Engineer: The target is arsenate reductase (glutaredoxin) from Bacteroidota: MIRVYHNPRCTKSREAVKYLEEKGVEAQVVEYMKEPLTPNELEVILDALDMEPMELIRTNEAIWKEEFKGKELDDDELILAMIEYPKLMQRPIVMNGDKAVVARPAEKSDEVL

The starting antibody Fv is: VH: QVQLQESGPGLVKPSETLSLTCTVSGFSVTTSIIHWVRQAPGKGLEWLGVIYPNGITNYNTPFTSRLTISVDTSKNQFSLKLSSVTAADTAVYYCARSLASPFQHWGQGTLVTVSS VL: EIVLTQSPDFQSVTPKEKVTITCRASQSVGKYLHWYQQKPDQSPKLLIKHASTLLSGIPSRFSGSGSGTDFTLTINSLEAEDAATYYCQQVYGNPWTFGQGTKLEIK

Co-folded model of the target and the binder:
């Protein structure tokens, strides 16, 4: 089952959902802004992405600069930061089984289809 | 300086709605994650739920039908409403702020007694 | 729901003793477990985050250890001001839960 971790207010996220629809790919759309991920769910996503937590963080966000930048945070703290502040997490994420990509551009989704 | 303070009526009648506010200062209300926790007299801590900056809430399972957590950013206030209360809802109610971590900042708590 | 069971429920202790409090989770919570201290008529105070990281300003006689299902809070050389109730909390799964608490009293 293909999953798309989706922010409907993000243009790239909408483009990824549209791209998959146009290819006839059936995907579960997960609106993680509405229902926060658990630490376990995000750890599974990070493993599928083959990324360290810091690599998935959008460091240009105001909340990052205000509350997190310059602090020594371990992986667990970075995971909780993305759960508590979902805007910190790069999106969209297209996941198929144990593989995932940040679909920027949407065509990167082909790597896991 | 981060501060949280709970307020509300000390006494609520059974079947009525318990209504509390958490007034905050020293941090941005629009980026704050606020949790509510309660503690019945002589008992342990019970997590009730959370509100995120975008207004999304998550409630502990027993409370999903009775609990509403909300925010009024113009007043720097968070609110808790618990409907259809019974004596089992008698507790000290706390609001707490989280930041990538557990509850580092707590309000002082307010006791609510549910009694006829 | 992830249940946290603390042990002991209550302990009467002598100053300068080493005190050990355990917290057992009903399933693995990784290192997403925190410890709080609560004195009578006060709100809880965070002591240790993520199983073992001591918060700034907390005396070094406090330490935490463990991961997965078995966690320990240790107070080396207890002081009278440490008389309080201690709670563990998991933030791994929804709903977030606390242990039932461990009350320490001074002899």
């Amino acid at each position: 089952m293909i999953r798309v971790y989706h922010n409907p207010r993000c243009t790239k996220s909408r483009e990824a959902v549209k791209y998959l629809e146009e290819k006839g790919v059936e995907a579960q759309v997960v609106e993680y802004m509405k229902e926060p991920l658990t630490p376990n769910e995000l750890e599974v996503i990070l493993d599928a992405l083959d990324m360290e937590p810091m690599e998935l963080i959008r460091t240009n966000e105001a909340i990052w600069k205000e509350e997190f930048k310059g602090k020594e945070l371990d992986d667990d703290e970075l995971i909780l930061a993305m759960i508590e502040y979902p805007k910190l997490m790069q999106r969209p994420i297209v996941m198929n089984g144990d593989k995932a990509v940040v679909a920027r551009p949407a065509e990167k989704s082909d790597e896991v289809l | 300086q981060v501060q949280l303070q709970e307020s509300g009526p000390g006494l609520v009648k059974p079947s009525e709605t318990l209504s509390l506010t958490c007034t905050v200062s020293g941090f941005s209300v629009t980026t704050s994650i606020i949790h509510w926790v309660r503690q019945a007299p002589g008992k342990g801590l019970e997590w009730l739920g959370v509100i995120y900056p975008n207004g999304i809430t998550n409630y502990n399972t027993p409370f999903t039908s009775r609990l509403t957590i909300s925010v009024d950013t113009s007043k720097n206030q968070f609110s808790l409403k618990l409907s259809s209360v019974t004596a089992a809802d008698t507790a000290v109610y706390y609001c707490a702020r989280s930041l990538a971590s557990p509850f580092q900042h707590w309000g002082q708590g307010t006791l609510v007694t549910v009694s006829s | 729901e992830i249940v946290l069971t603390q042990s002991p429920d209550f302990q009467s202790v002598t100053p300068k003793e080493k005190v050990t409090i355990t917290c057992r989770a009903s399933q693995s919570v990784g290192k997403y477990l925190h410890w709080y201290q609560q004195k009578p008529d006060q709100s809880p105070k965070l002591l240790i985050k993520h199983a073992s990281t001591l918060l700034s300003g907390i005396p070094s006689r406090f330490s935490g250890s463990g991961s997965g299902t078995d966690f320990t809070l240790t107070i080396n050389s207890l002081e009278a001001e440490d008389a309080a109730t201690y709670y563990c909390q998991q933030v791994y799964g929804n709903p977030w839960t606390f242990g039932q608490g461990t009350k320490l009293e001074i002899k």

Where do they meet?

Analyst: On a mostly helical surface where acidic E43, E67, D76, E77 and E84 mix with nonpolar P39, F68, L80 and A81, alongside loop residues such as P36 and Y85. I mark antibody residues heavy or light, numbered sequentially along each chain; unmarked residues are the target's. All structures and outcomes here are computed predictions, not measurements.

Engineer: Should I expect heavy A100S to boost binding?

Analyst: No, expect a decline. Heavy A100, in CDR-H3, nestles against F68 and A81 while its backbone hydrogen-bonds to E84. The mutant has no reliable pose, but a hydroxyl plausibly suits that nonpolar spot poorly.

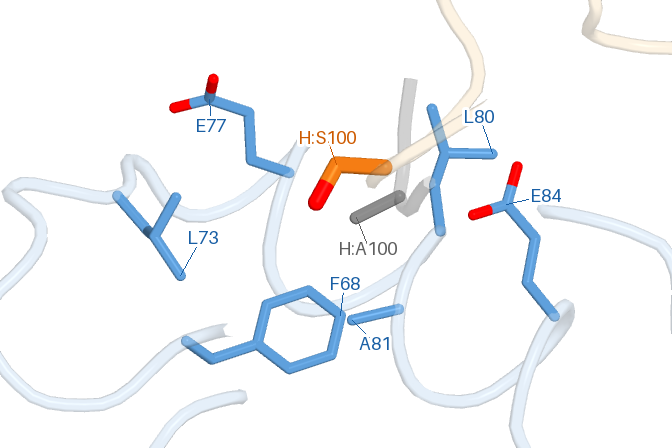
Heavy A100S near F68, L80, A81 and E84, with the old side chain gray, the new one orange and target residues blue. Throughout, dashed lines are the polar contacts of just the one model drawn; the description keeps to bonds found in a majority of the models.

Engineer: Which direction does affinity move with heavy Y52W?

Analyst: Downward, in the prediction. Heavy Y52, in CDR-H2, rests on P36. The larger tryptophan may not fit there, though its placement is too uncertain to tell.

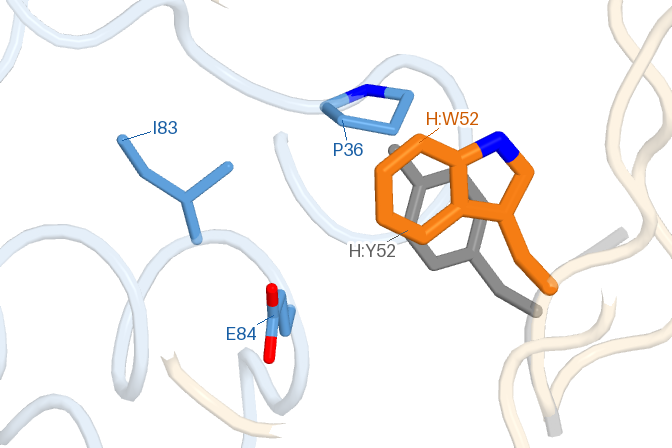
Heavy Y52W near P36, I83 and E84.

Engineer: Hypothetically, would light Y92Q make binding worse or better?

Analyst: Better, as modelled, so this becomes the current lead. Both side chains lie against P39 and N40 from CDR-L3, but the hydrogen bond now goes to the backbone of N40. Flexible glutamine may reach that partner more comfortably than a rigid ring.

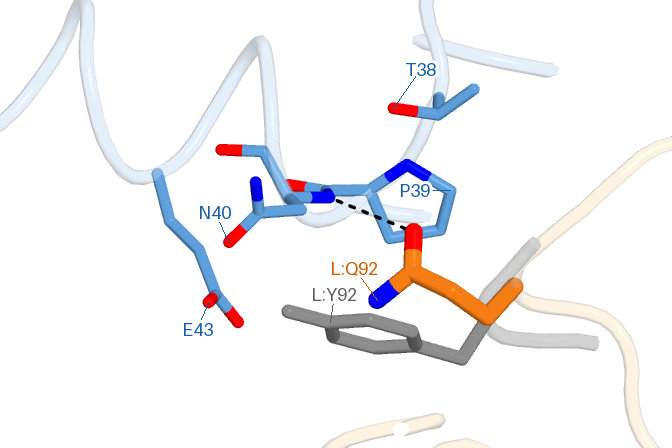
Light Y92Q near T38, P39, N40 and E43.

Engineer: What is your best estimate: does light Y32N strengthen, weaken or preserve binding?

Analyst: It weakens it greatly, by this estimate. Light Y32, in CDR-L1, spans P39, E43, D76 and L80 and hydrogen-bonds to E43. The mutant cannot be placed reliably; small, polar asparagine probably cannot cover that surface.

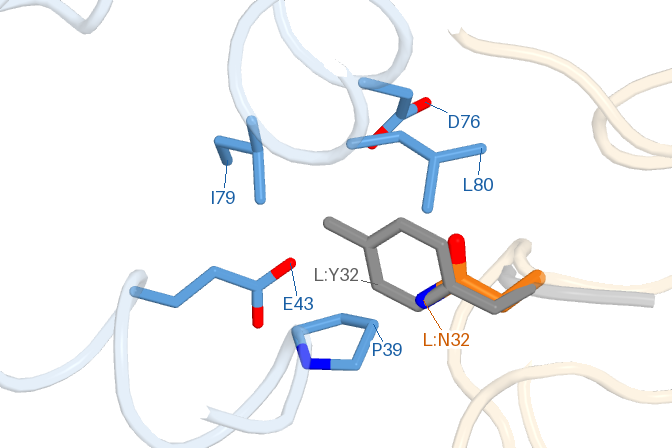
Light Y32N near P39, E43, D76, I79 and L80.

Engineer: Is heavy S98I favourable or unfavourable for binding?

Analyst: Strongly unfavourable, by prediction. Heavy S98, in CDR-H3, hydrogen-bonds to E84. Isoleucine has no hydroxyl, and its branched bulk may crowd the loop, although no dependable structure shows this.

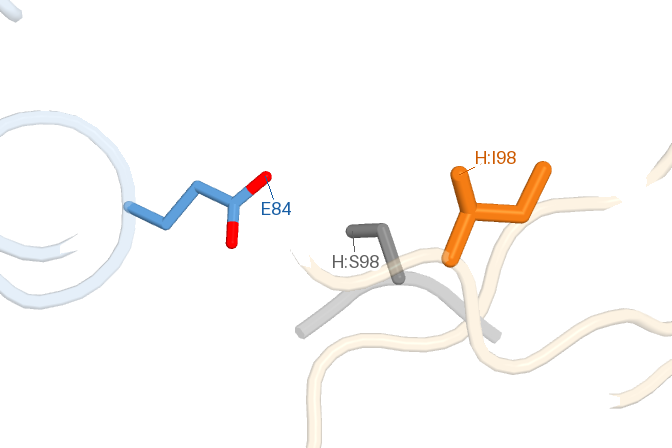
Heavy S98I near E84.

Engineer: Should I expect a boost from heavy I56V, heavy A100S and light K49Y together?

Analyst: No, expect a decline. Heavy V56 sits against K34, which isoleucine only grazes. In the framework, light Y49 trades a salt bridge with E77 for a hydrogen bond and packing. Heavy S100 keeps the backbone bond to E84 but loses F68 and A81. That replacement also hurts alone, making it the likeliest cause.

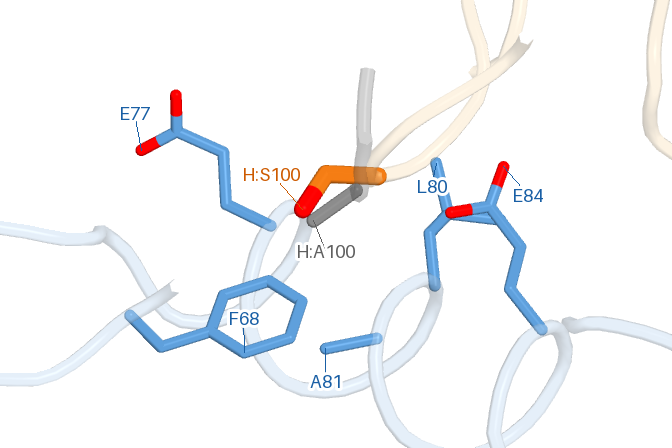
Heavy A100S near F68, E77, L80, A81 and E84.

Engineer: Which way does affinity move with heavy I33A?

Analyst: It is predicted to stay about level. This CDR-H1 position gives up packing against E84 and Y85, and its backbone hydrogen-bonds to Y85. Heavy S98 gains a backbone bond to Y85 while heavy T31 loses one, so the changes may cancel. The current lead stands.

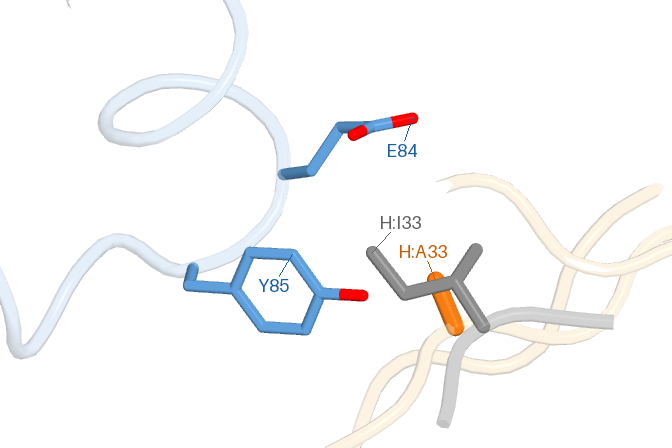
Heavy I33A near E84 and Y85.

Engineer: Would heavy R97T make binding worse or better?

Analyst: Neither, as computed, so it is not kept. The salt bridge from CDR-H3 to E67 disappears, threonine finds no lasting partner, and light H50 loses touch with E77. Apparently that bridge adds little, as is common when water competes for the charges.

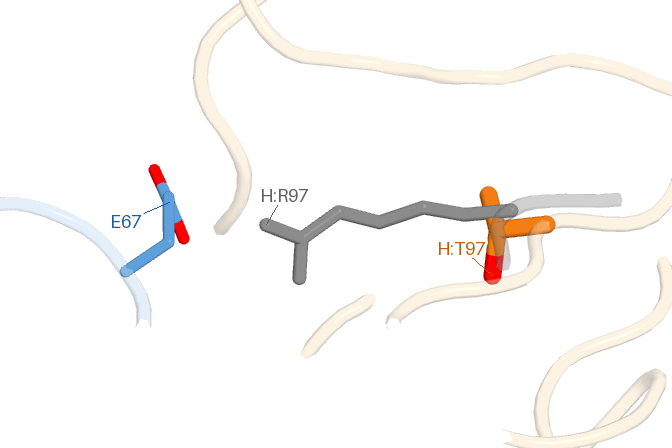
Heavy R97T near E67.

Engineer: Could you estimate the effect of heavy S28D, heavy Y52W and light Q92Y together?

Analyst: They weaken binding sharply, by this estimate, and leave the pose unresolved. Heavy S28 skims E67, so aspartate there could be repelled. Heavy Y52W already fares poorly alone, and light Q92Y removes the glutamine that bonds to the N40 backbone. I cannot apportion the loss among them.

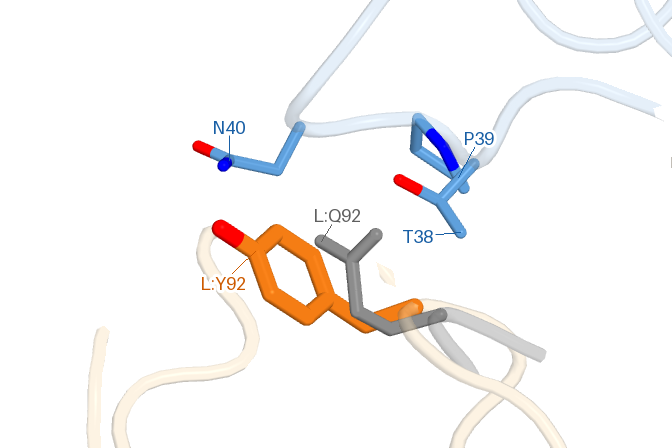
Light Q92Y near T38, P39 and N40.

Engineer: State whether light Y32F is favourable or unfavourable.

Analyst: Neither; it looks neutral in the prediction, and tyrosine stays. Phenylalanine loses the hydrogen bond to E43 but still covers P39, E43, D76 and L80, and adds I79. Set beside the asparagine mutant, this suggests that the ring matters more than the hydroxyl.

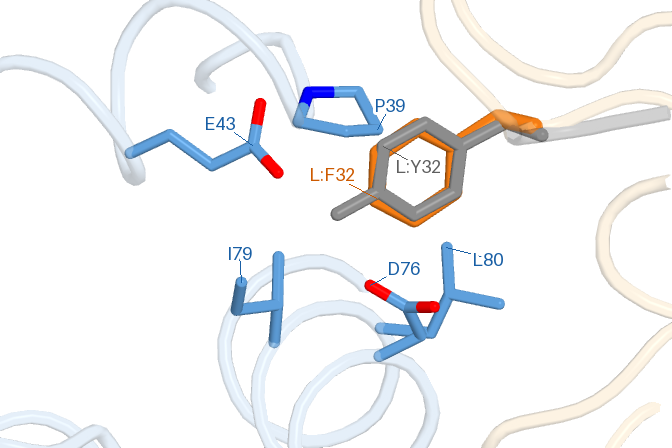
Light Y32F near P39, E43, D76, I79 and L80.

Engineer: Should I expect heavy Y52F to boost binding?

Analyst: No, expect little change. In the current lead, heavy Y52 only brushes P36 and E84, and phenylalanine brushes just E84. The hydroxyl seems dispensable, but the replacement is not carried forward.

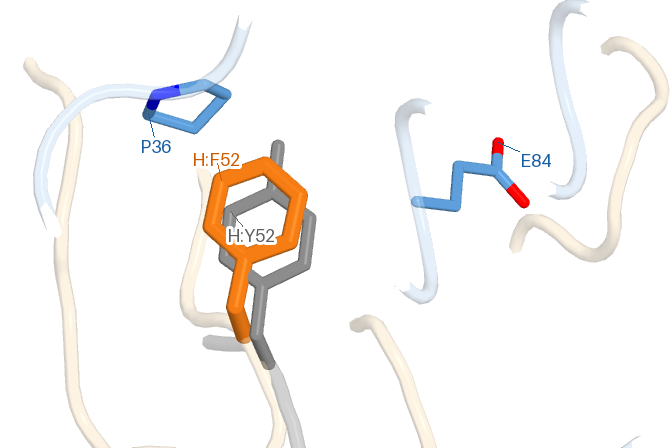
Heavy Y52F near P36 and E84.

Engineer: Where does affinity go with heavy T31I, heavy S98Q and heavy A100S?

Analyst: Steeply downward, as modelled, with no trustworthy pose. Heavy T31 leans on I63 and hydrogen-bonds to E67, a bond isoleucine's side chain cannot make. Glutamine may be too large where heavy S98 meets E84, and heavy A100S again puts a hydroxyl by F68 and A81. Any of these could contribute.

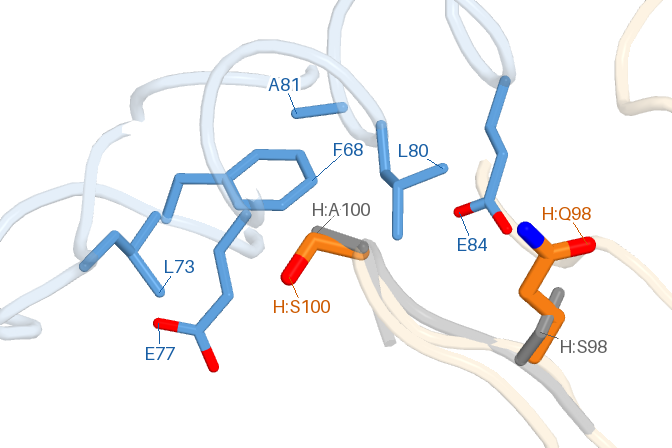
Heavy A100S and heavy S98Q laid onto the earlier design's pose, near F68, L80, A81 and E84.

Engineer: Hypothetically, is binding worse or better with light Q92G?

Analyst: Worse, by prediction. Glycine makes backbone hydrogen bonds to T38 and N40, and light S28 gains one to N40. But the packing against P39 and N40 goes, as does that of light H50 against E77. The new bonds seem not to repay the lost side chain.

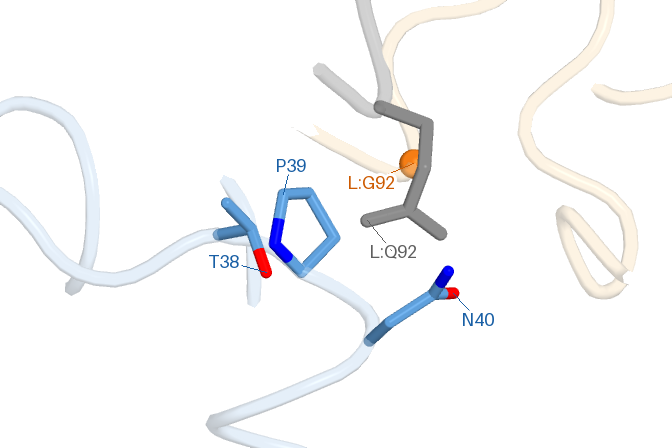
Light Q92G near T38, P39 and N40.

Engineer: Do heavy I33T, heavy I56V and heavy S98G together strengthen, weaken or preserve binding?

Analyst: They strengthen it, by this estimate, and all join the current lead. Heavy V56 settles against K34, where isoleucine makes only glancing contact. Heavy T33 and heavy G98 merely graze E84, giving up isoleucine's packing and serine's hydrogen bond respectively. Those contacts hardly explain the gain. Smaller residues may let the loops seat better, but no single replacement can take the credit.

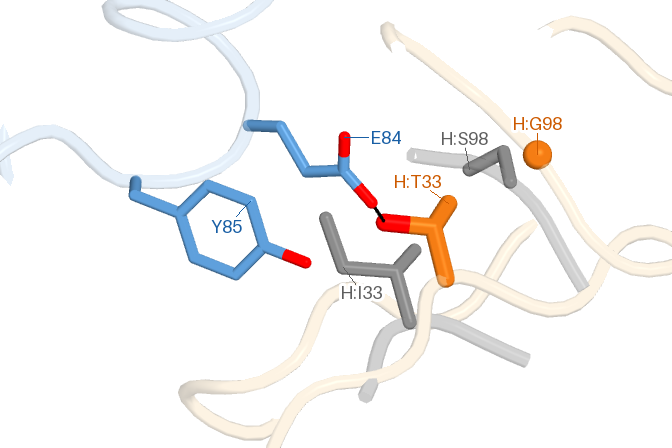
Heavy I33T and heavy S98G near E84 and Y85.

Engineer: Is light K49Y on its own favourable or unfavourable?

Analyst: Favourable, as predicted, and it is kept. Lysine lies against E77 and forms a salt bridge, whereas tyrosine scarcely reaches it, so the contacts do not account for the improvement. Its earlier appearance alongside heavy A100S suggests that a losing combination can hide a useful replacement.

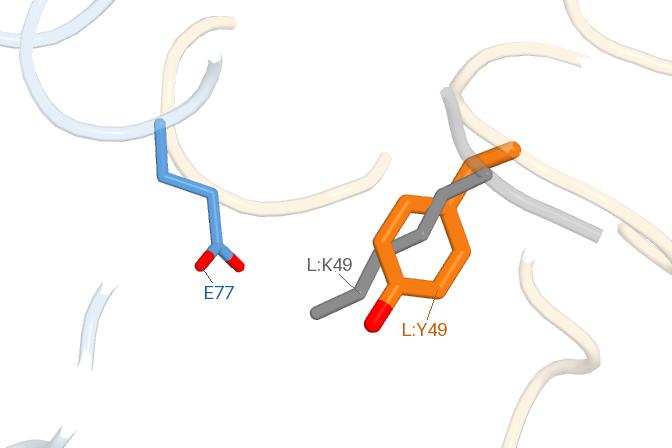
Light K49Y near E77.

Engineer: Which design is best overall?

Analyst: That last mutant, predicted to bind far better than the start. It carries heavy I33T, heavy I56V, heavy S98G, light K49Y and light Y92Q: VH: QVQLQESGPGLVKPSETLSLTCTVSGFSVTTSTIHWVRQAPGKGLEWLGVIYPNGVTNYNTPFTSRLTISVDTSKNQFSLKLSSVTAADTAVYYCARGLASPFQHWGQGTLVTVSS VL: EIVLTQSPDFQSVTPKEKVTITCRASQSVGKYLHWYQQKPDQSPKLLIYHASTLLSGIPSRFSGSGSGTDFTLTINSLEAEDAATYYCQQVQGNPWTFGQGTKLEIK

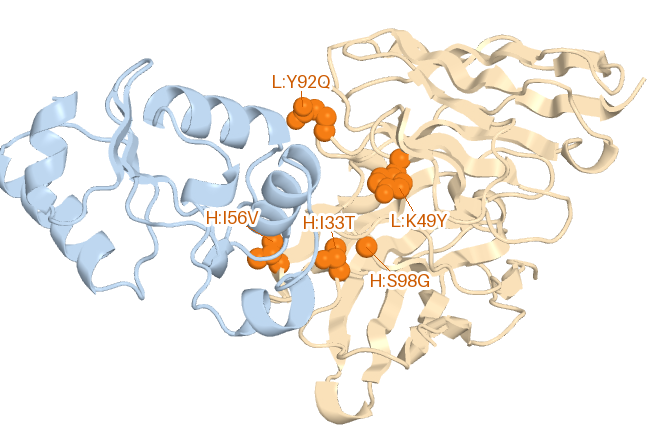
The final complex, with the target pale blue, the binder pale orange and side chains that differ from the start as orange spheres.

Engineer: What does this target want from a binder?

Analyst: The predictions favour an aromatic ring at light 32 across P39, E43, D76 and L80, alanine at heavy 100 against F68, L80 and A81, and glutamine at light 92 reaching the N40 backbone. They also favour a set of smaller residues: glycine at heavy 98, valine at heavy 56 against K34 and P36, and threonine at heavy 33, which hydrogen-bonds to E84 in the confidently modelled final complex.

Although the site is acidic, the salt bridges to E67 and E77 appear dispensable, and tyrosine is preferred to lysine at light 49. The predictions argue against bulk at heavy 98, tryptophan at heavy 52, serine at heavy 100, glycine at light 92 and losing the ring at light 32.